Scientist: The target is an anti-sigma factor antagonist from Acidobacteriota: MLEIQTRRVEPDIVVLEIAGKITLGRESKELEWATENLVREQQKKIIFDLTGVTRIDSTGVGIIVMSAAQVKNSGGELRVAGAMGHVEQVLRLSSVDKLVALHPSATAAATGF

The starting minibinder is: GLESLIEALREFRERLGSDFKKLKRRADKYIEVLRELIEEVKGASEEAQKNVENLFRAMMDYLKARKKEEEEENQ

All structures and binding outcomes here are computed rather than measured.

Would the E36R mutant bind more weakly than the starting design, or more strongly?

Colleague: Probably neither; the predictions are roughly equal. In the binder's second helix, E36 grazes target L99, and arginine only grazes target K72. This position seems too peripheral for its charge to matter. The starting design remains the parent.

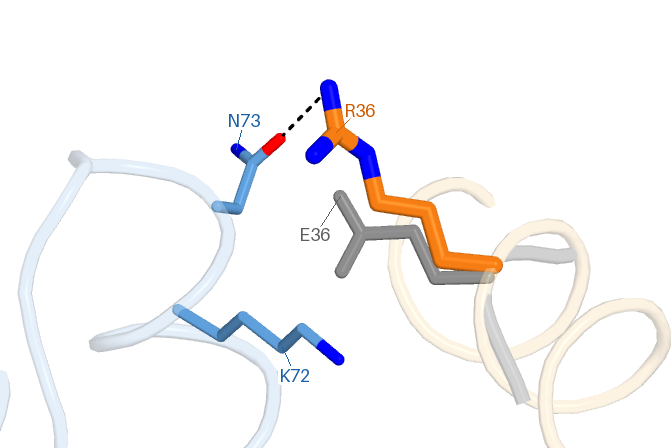
E36R near target K72 and N73, with the old binder overlaid on the new pose, the old side chain gray, the new one orange and target residues blue. Throughout, dashed lines are the polar contacts of just the one model drawn; only those that persist from model to model count as bonds in the text.

Scientist: Does binding survive A58T intact?

Colleague: Yes, it is predicted to. In the third helix, alanine rests against target S58, and the larger threonine also reaches T59. Binder F56 gains target M66, but binder V33 and M59 lose target V65 and T59, respectively. The changes may cancel, and alanine stays.

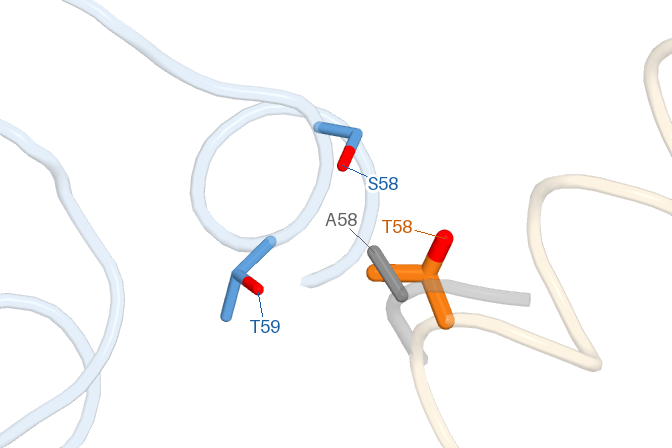
A58T with target S58 and T59.

Scientist: Does N54H compromise binding?

Colleague: No, it is expected to match the parent. Both side chains only brush target S58 from the third helix, so the ring appears to add nothing. Asparagine stays.

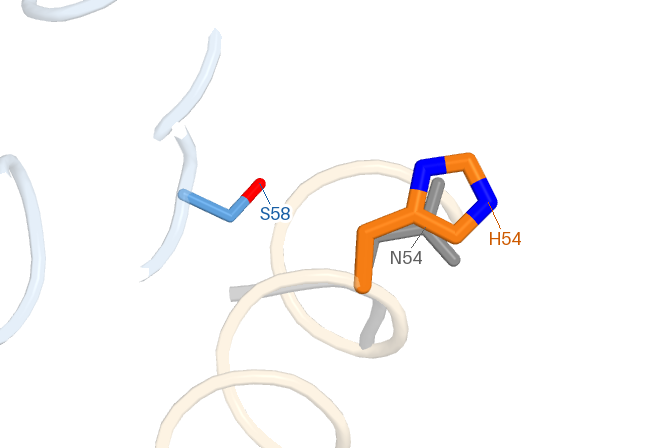
N54H with target S58.

Scientist: How does V33I affect affinity?

Colleague: Predicted affinity increases, making this the new parent. Valine, in the second helix, lies against target V65 and M66. Isoleucine keeps M66 and trades V65 for A69, while binder L55 moves from target V61 to V65. Binder E40 and N51 lose target K98 and L93, respectively. The extra carbon may fit this hydrophobic patch better.

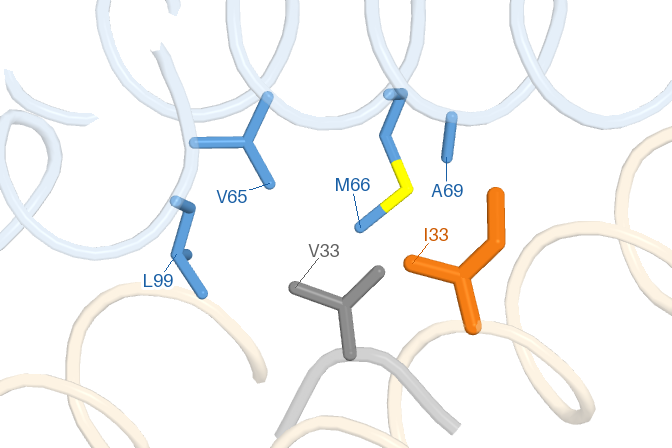
V33I with target V65, M66, A69 and L99.

Scientist: Does R66H weaken or strengthen the association?

Colleague: It weakens it in the prediction, so arginine stays. From the third helix, R66 forms a salt bridge with target E32. Histidine, shorter and mostly neutral, merely leans on target K29. Binder L34 also loses target M66, and L55 returns to target V61. The missing charge pair is the likeliest cost.

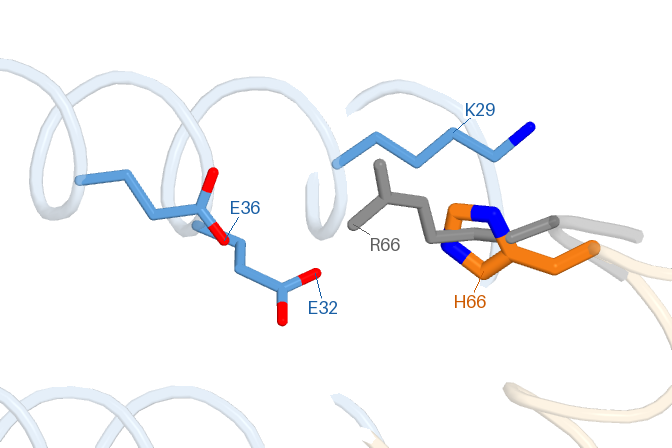
R66H with target K29, E32 and E36.

Scientist: Is binding preserved, improved or reduced following Y62F?

Colleague: Greatly reduced, by prediction. This third-helix tyrosine nestles among target L24, S28, K29, E32, T59 and I63 and hydrogen-bonds to E32. Phenylalanine yields no reliable complex. It lacks only the hydroxyl, which suggests that this group helps anchor the binder. The parent stands.

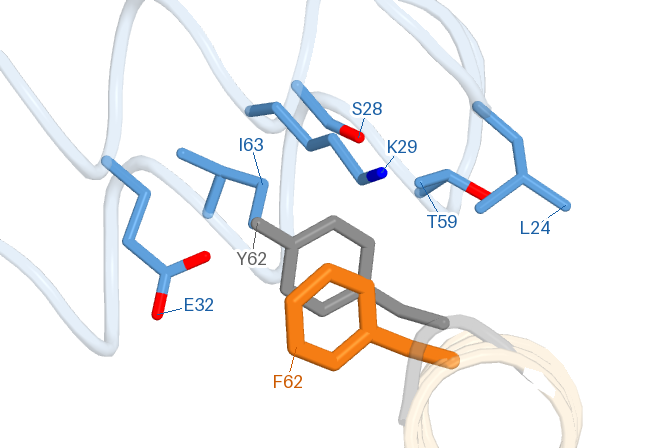
Y62F with target L24, S28, K29, E32, T59 and I63.

Scientist: Would I33L bind more weakly or more strongly?

Colleague: More weakly, the prediction says. Leucine gives up target A69 and sits on V65 and M66, as valine did, with binder L55 back on target V61. Since leucine and isoleucine are the same size, shape probably matters here. Isoleucine stays.

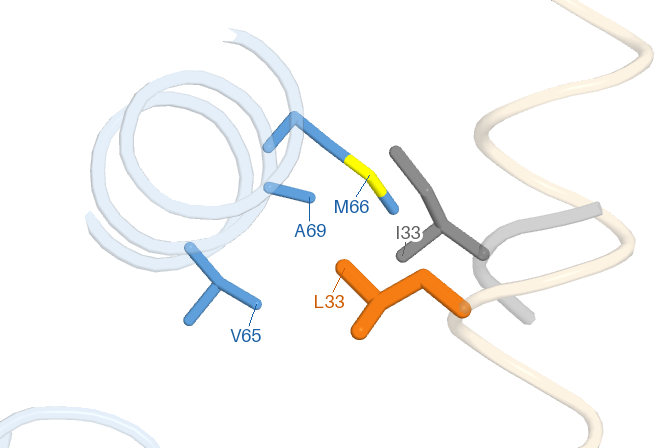
I33L with target V65, M66 and A69.

Scientist: Does binding survive Y62R intact?

Colleague: No, predicted binding weakens, and the mutant has no trustworthy placement. Arginine could in principle pair with target E32, but a flexible chain may not replace the ring's packing. Together with Y62F, this suggests the site wants both ring and hydroxyl. Tyrosine stays.

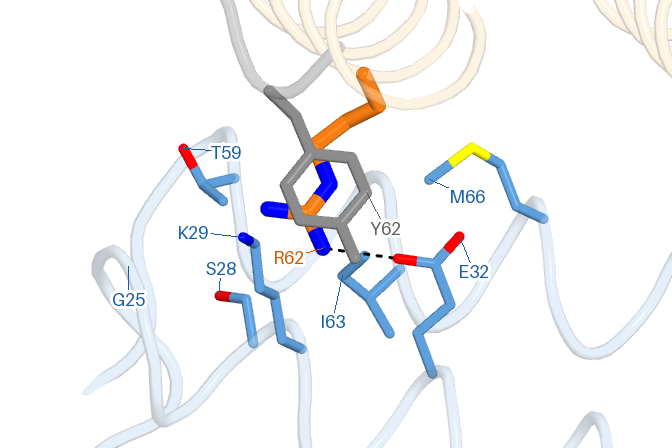
Y62R with target G25, S28, K29, E32, T59, I63 and M66.

Scientist: Does F20H compromise binding?

Colleague: No, it is a large predicted improvement and becomes the parent. Neither residue at this binder loop position touches the target steadily, yet the pose shifts. Binder Y30 swaps its hydrogen bond to target E32 for one to the backbone of G62. Binder R26 and K29 settle against target M66, while R26 stops packing against target E32 and binder I33 leaves M66. The effect looks indirect, and the contacts don't show how histidine causes it.

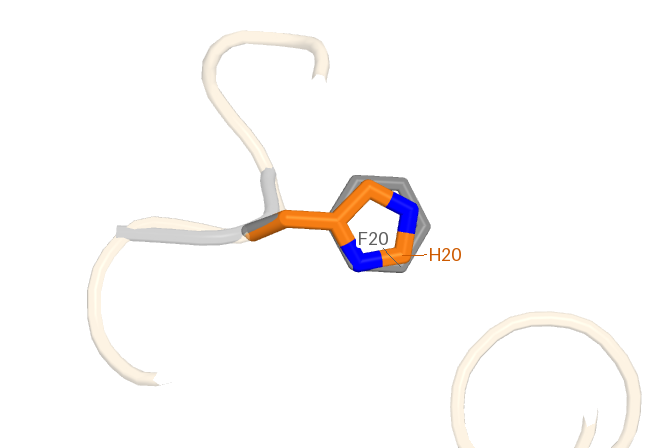
F20H, with the old binder overlaid on the new pose and no target residue near enough to draw.

Scientist: What does A48T do to affinity?

Colleague: Predicted affinity drops sharply, so alanine stays. In the third helix, alanine skims target S95 and threonine skims K98, while binder Y30 loses its packing against target G62. A branched side chain may disturb the helix or its seating, but such light contacts don't explain so large a loss.

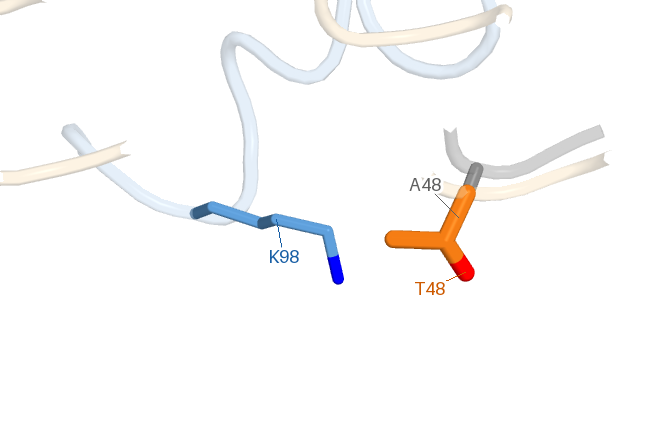
A48T with target K98.

Scientist: Does S18P weaken or strengthen the association?

Colleague: Neither, as modelled. Serine and proline both lack lasting target contacts, and this binder loop seems to tolerate a stiffer backbone. The parent is unchanged.

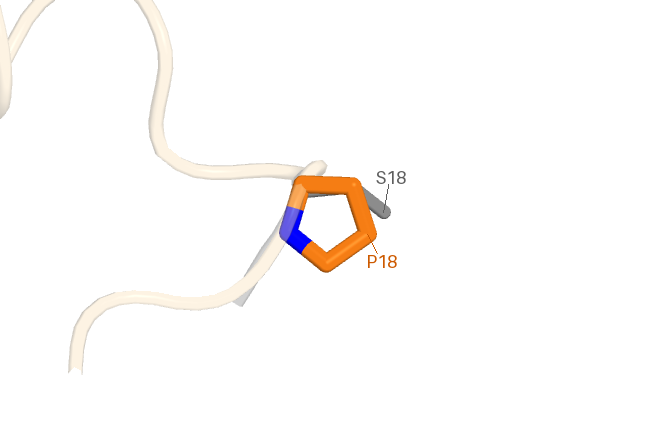
S18P, with no target residue near enough to draw.

Scientist: Is binding preserved, improved or reduced following R26E?

Colleague: It is predicted to be much reduced. From the second helix, R26 forms salt bridges with target E32 and E36 and lies against M66. Glutamate gives no dependable pose, probably because it brings negative charge to an acidic patch. Arginine stays.

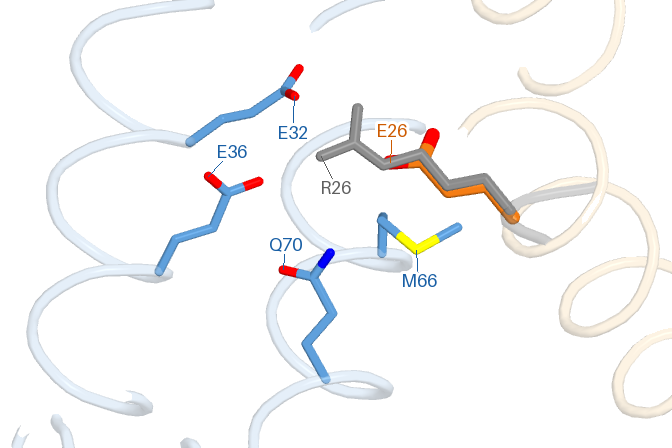
R26E overlaid on the parent's pose, with target E32, E36, M66 and Q70.

Scientist: Would M59S bind more weakly or more strongly?

Colleague: Far more weakly, in the prediction. This third-helix methionine only just reaches target V65, yet serine leaves the complex without a credible arrangement. That contact cannot explain the loss; perhaps methionine's hydrophobic bulk supports the binder's own fold. It stays.

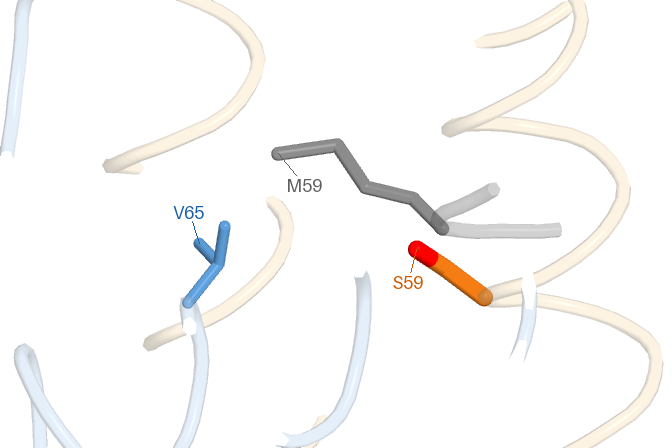
M59S with target V65.

Scientist: Does binding survive E69H intact?

Colleague: Yes, and it is predicted to improve, so this becomes the parent. Late in the third helix, glutamate forms a salt bridge with target K29. Histidine instead rests on L24 in a target loop, which binder Y62 now touches too, while binder R66 loses a hydrogen bond to target S28. Covering that leucine may be worth more than an exposed charge pair.

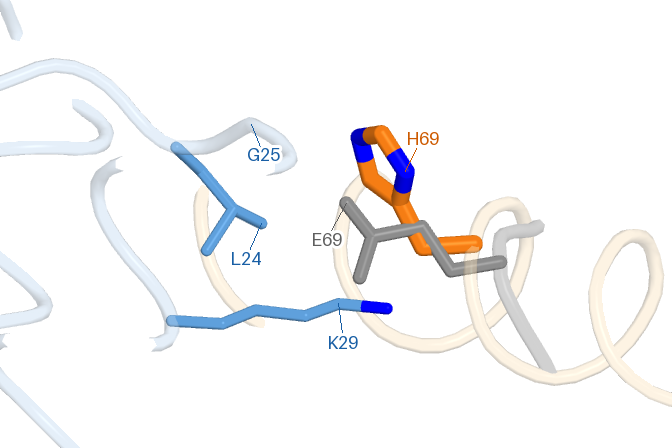
E69H with target L24, G25 and K29.

Scientist: Does Y30E compromise binding?

Colleague: Yes, severely, by prediction. This second-helix tyrosine covers target G62, V65 and M66 and hydrogen-bonds to the G62 backbone. No convincing pose emerges with glutamate, which probably cannot fill the space over the glycine and brings charge to a nonpolar surface. Tyrosine stays.

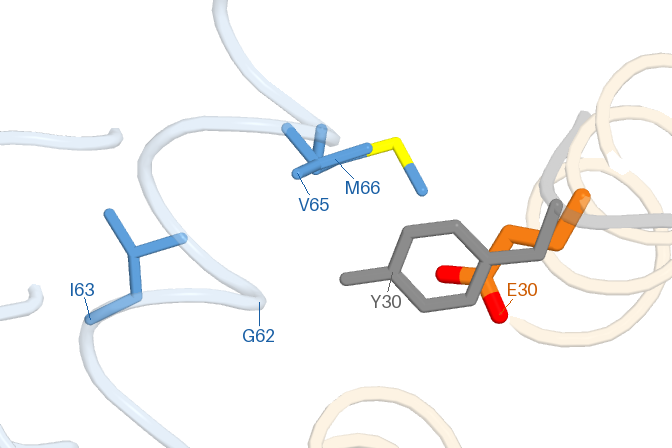
Y30E overlaid on the parent's pose, with target G62, I63, V65 and M66.

Scientist: What is the effect of D61P on affinity?

Colleague: Computed affinity falls steeply. Aspartate sits against target S58 and hydrogen-bonds to it, whereas the proline mutant cannot be placed with confidence. Proline cannot make that bond and may also kink the third helix, so the causes can't be separated. Aspartate stays.

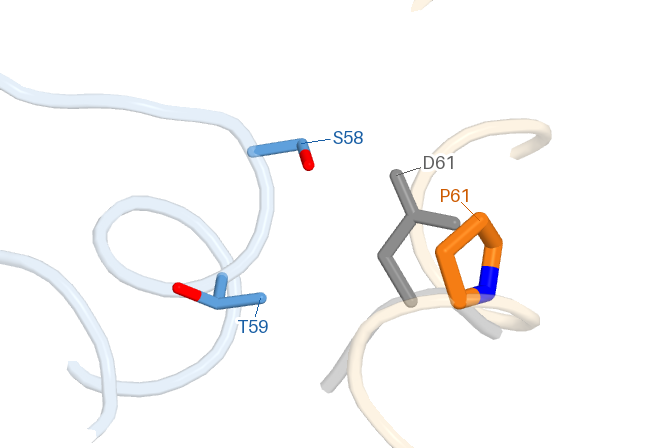
D61P overlaid on the parent's pose, with target S58 and T59.

Scientist: Which design comes out best overall?

Colleague: F20H/V33I/E69H, with a confidently modelled interface and far better predicted binding than the start: GLESLIEALREFRERLGSDHKKLKRRADKYIEILRELIEEVKGASEEAQKNVENLFRAMMDYLKARKKHEEEENQ

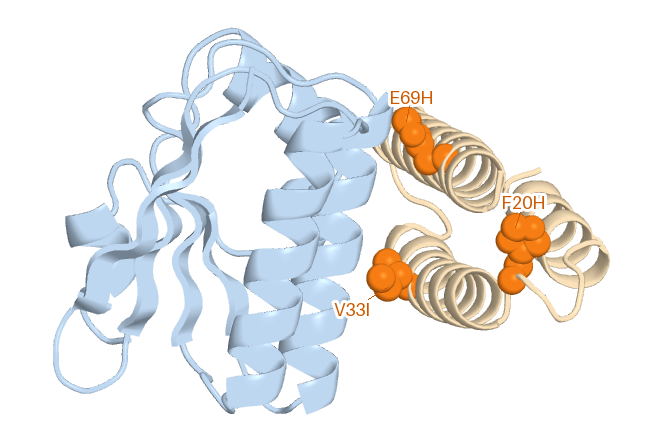
The final complex, with the target pale blue, the binder pale orange and side chains that differ from the start as orange spheres.

Scientist: What does this target want from a binder?

Colleague: The predictions favor positive charge facing target E32 and E36, supplied by binder K22, R26 and R66. They favor tyrosine at binder positions 30 and 62, combining ring packing with hydrogen bonds to the target's G62 backbone and E32, respectively.

Around these, they favor binder H69 against target L24, D61 bonded to target S58, and isoleucine at binder position 33, which ends up against target L99. Binder H20, A48 and M59 are also preferred, despite little direct contact.

They argue against removing the positive charge at binder positions 26 or 66, replacing either tyrosine, or introducing leucine at 33, threonine at 48, serine at 59 or proline at 61.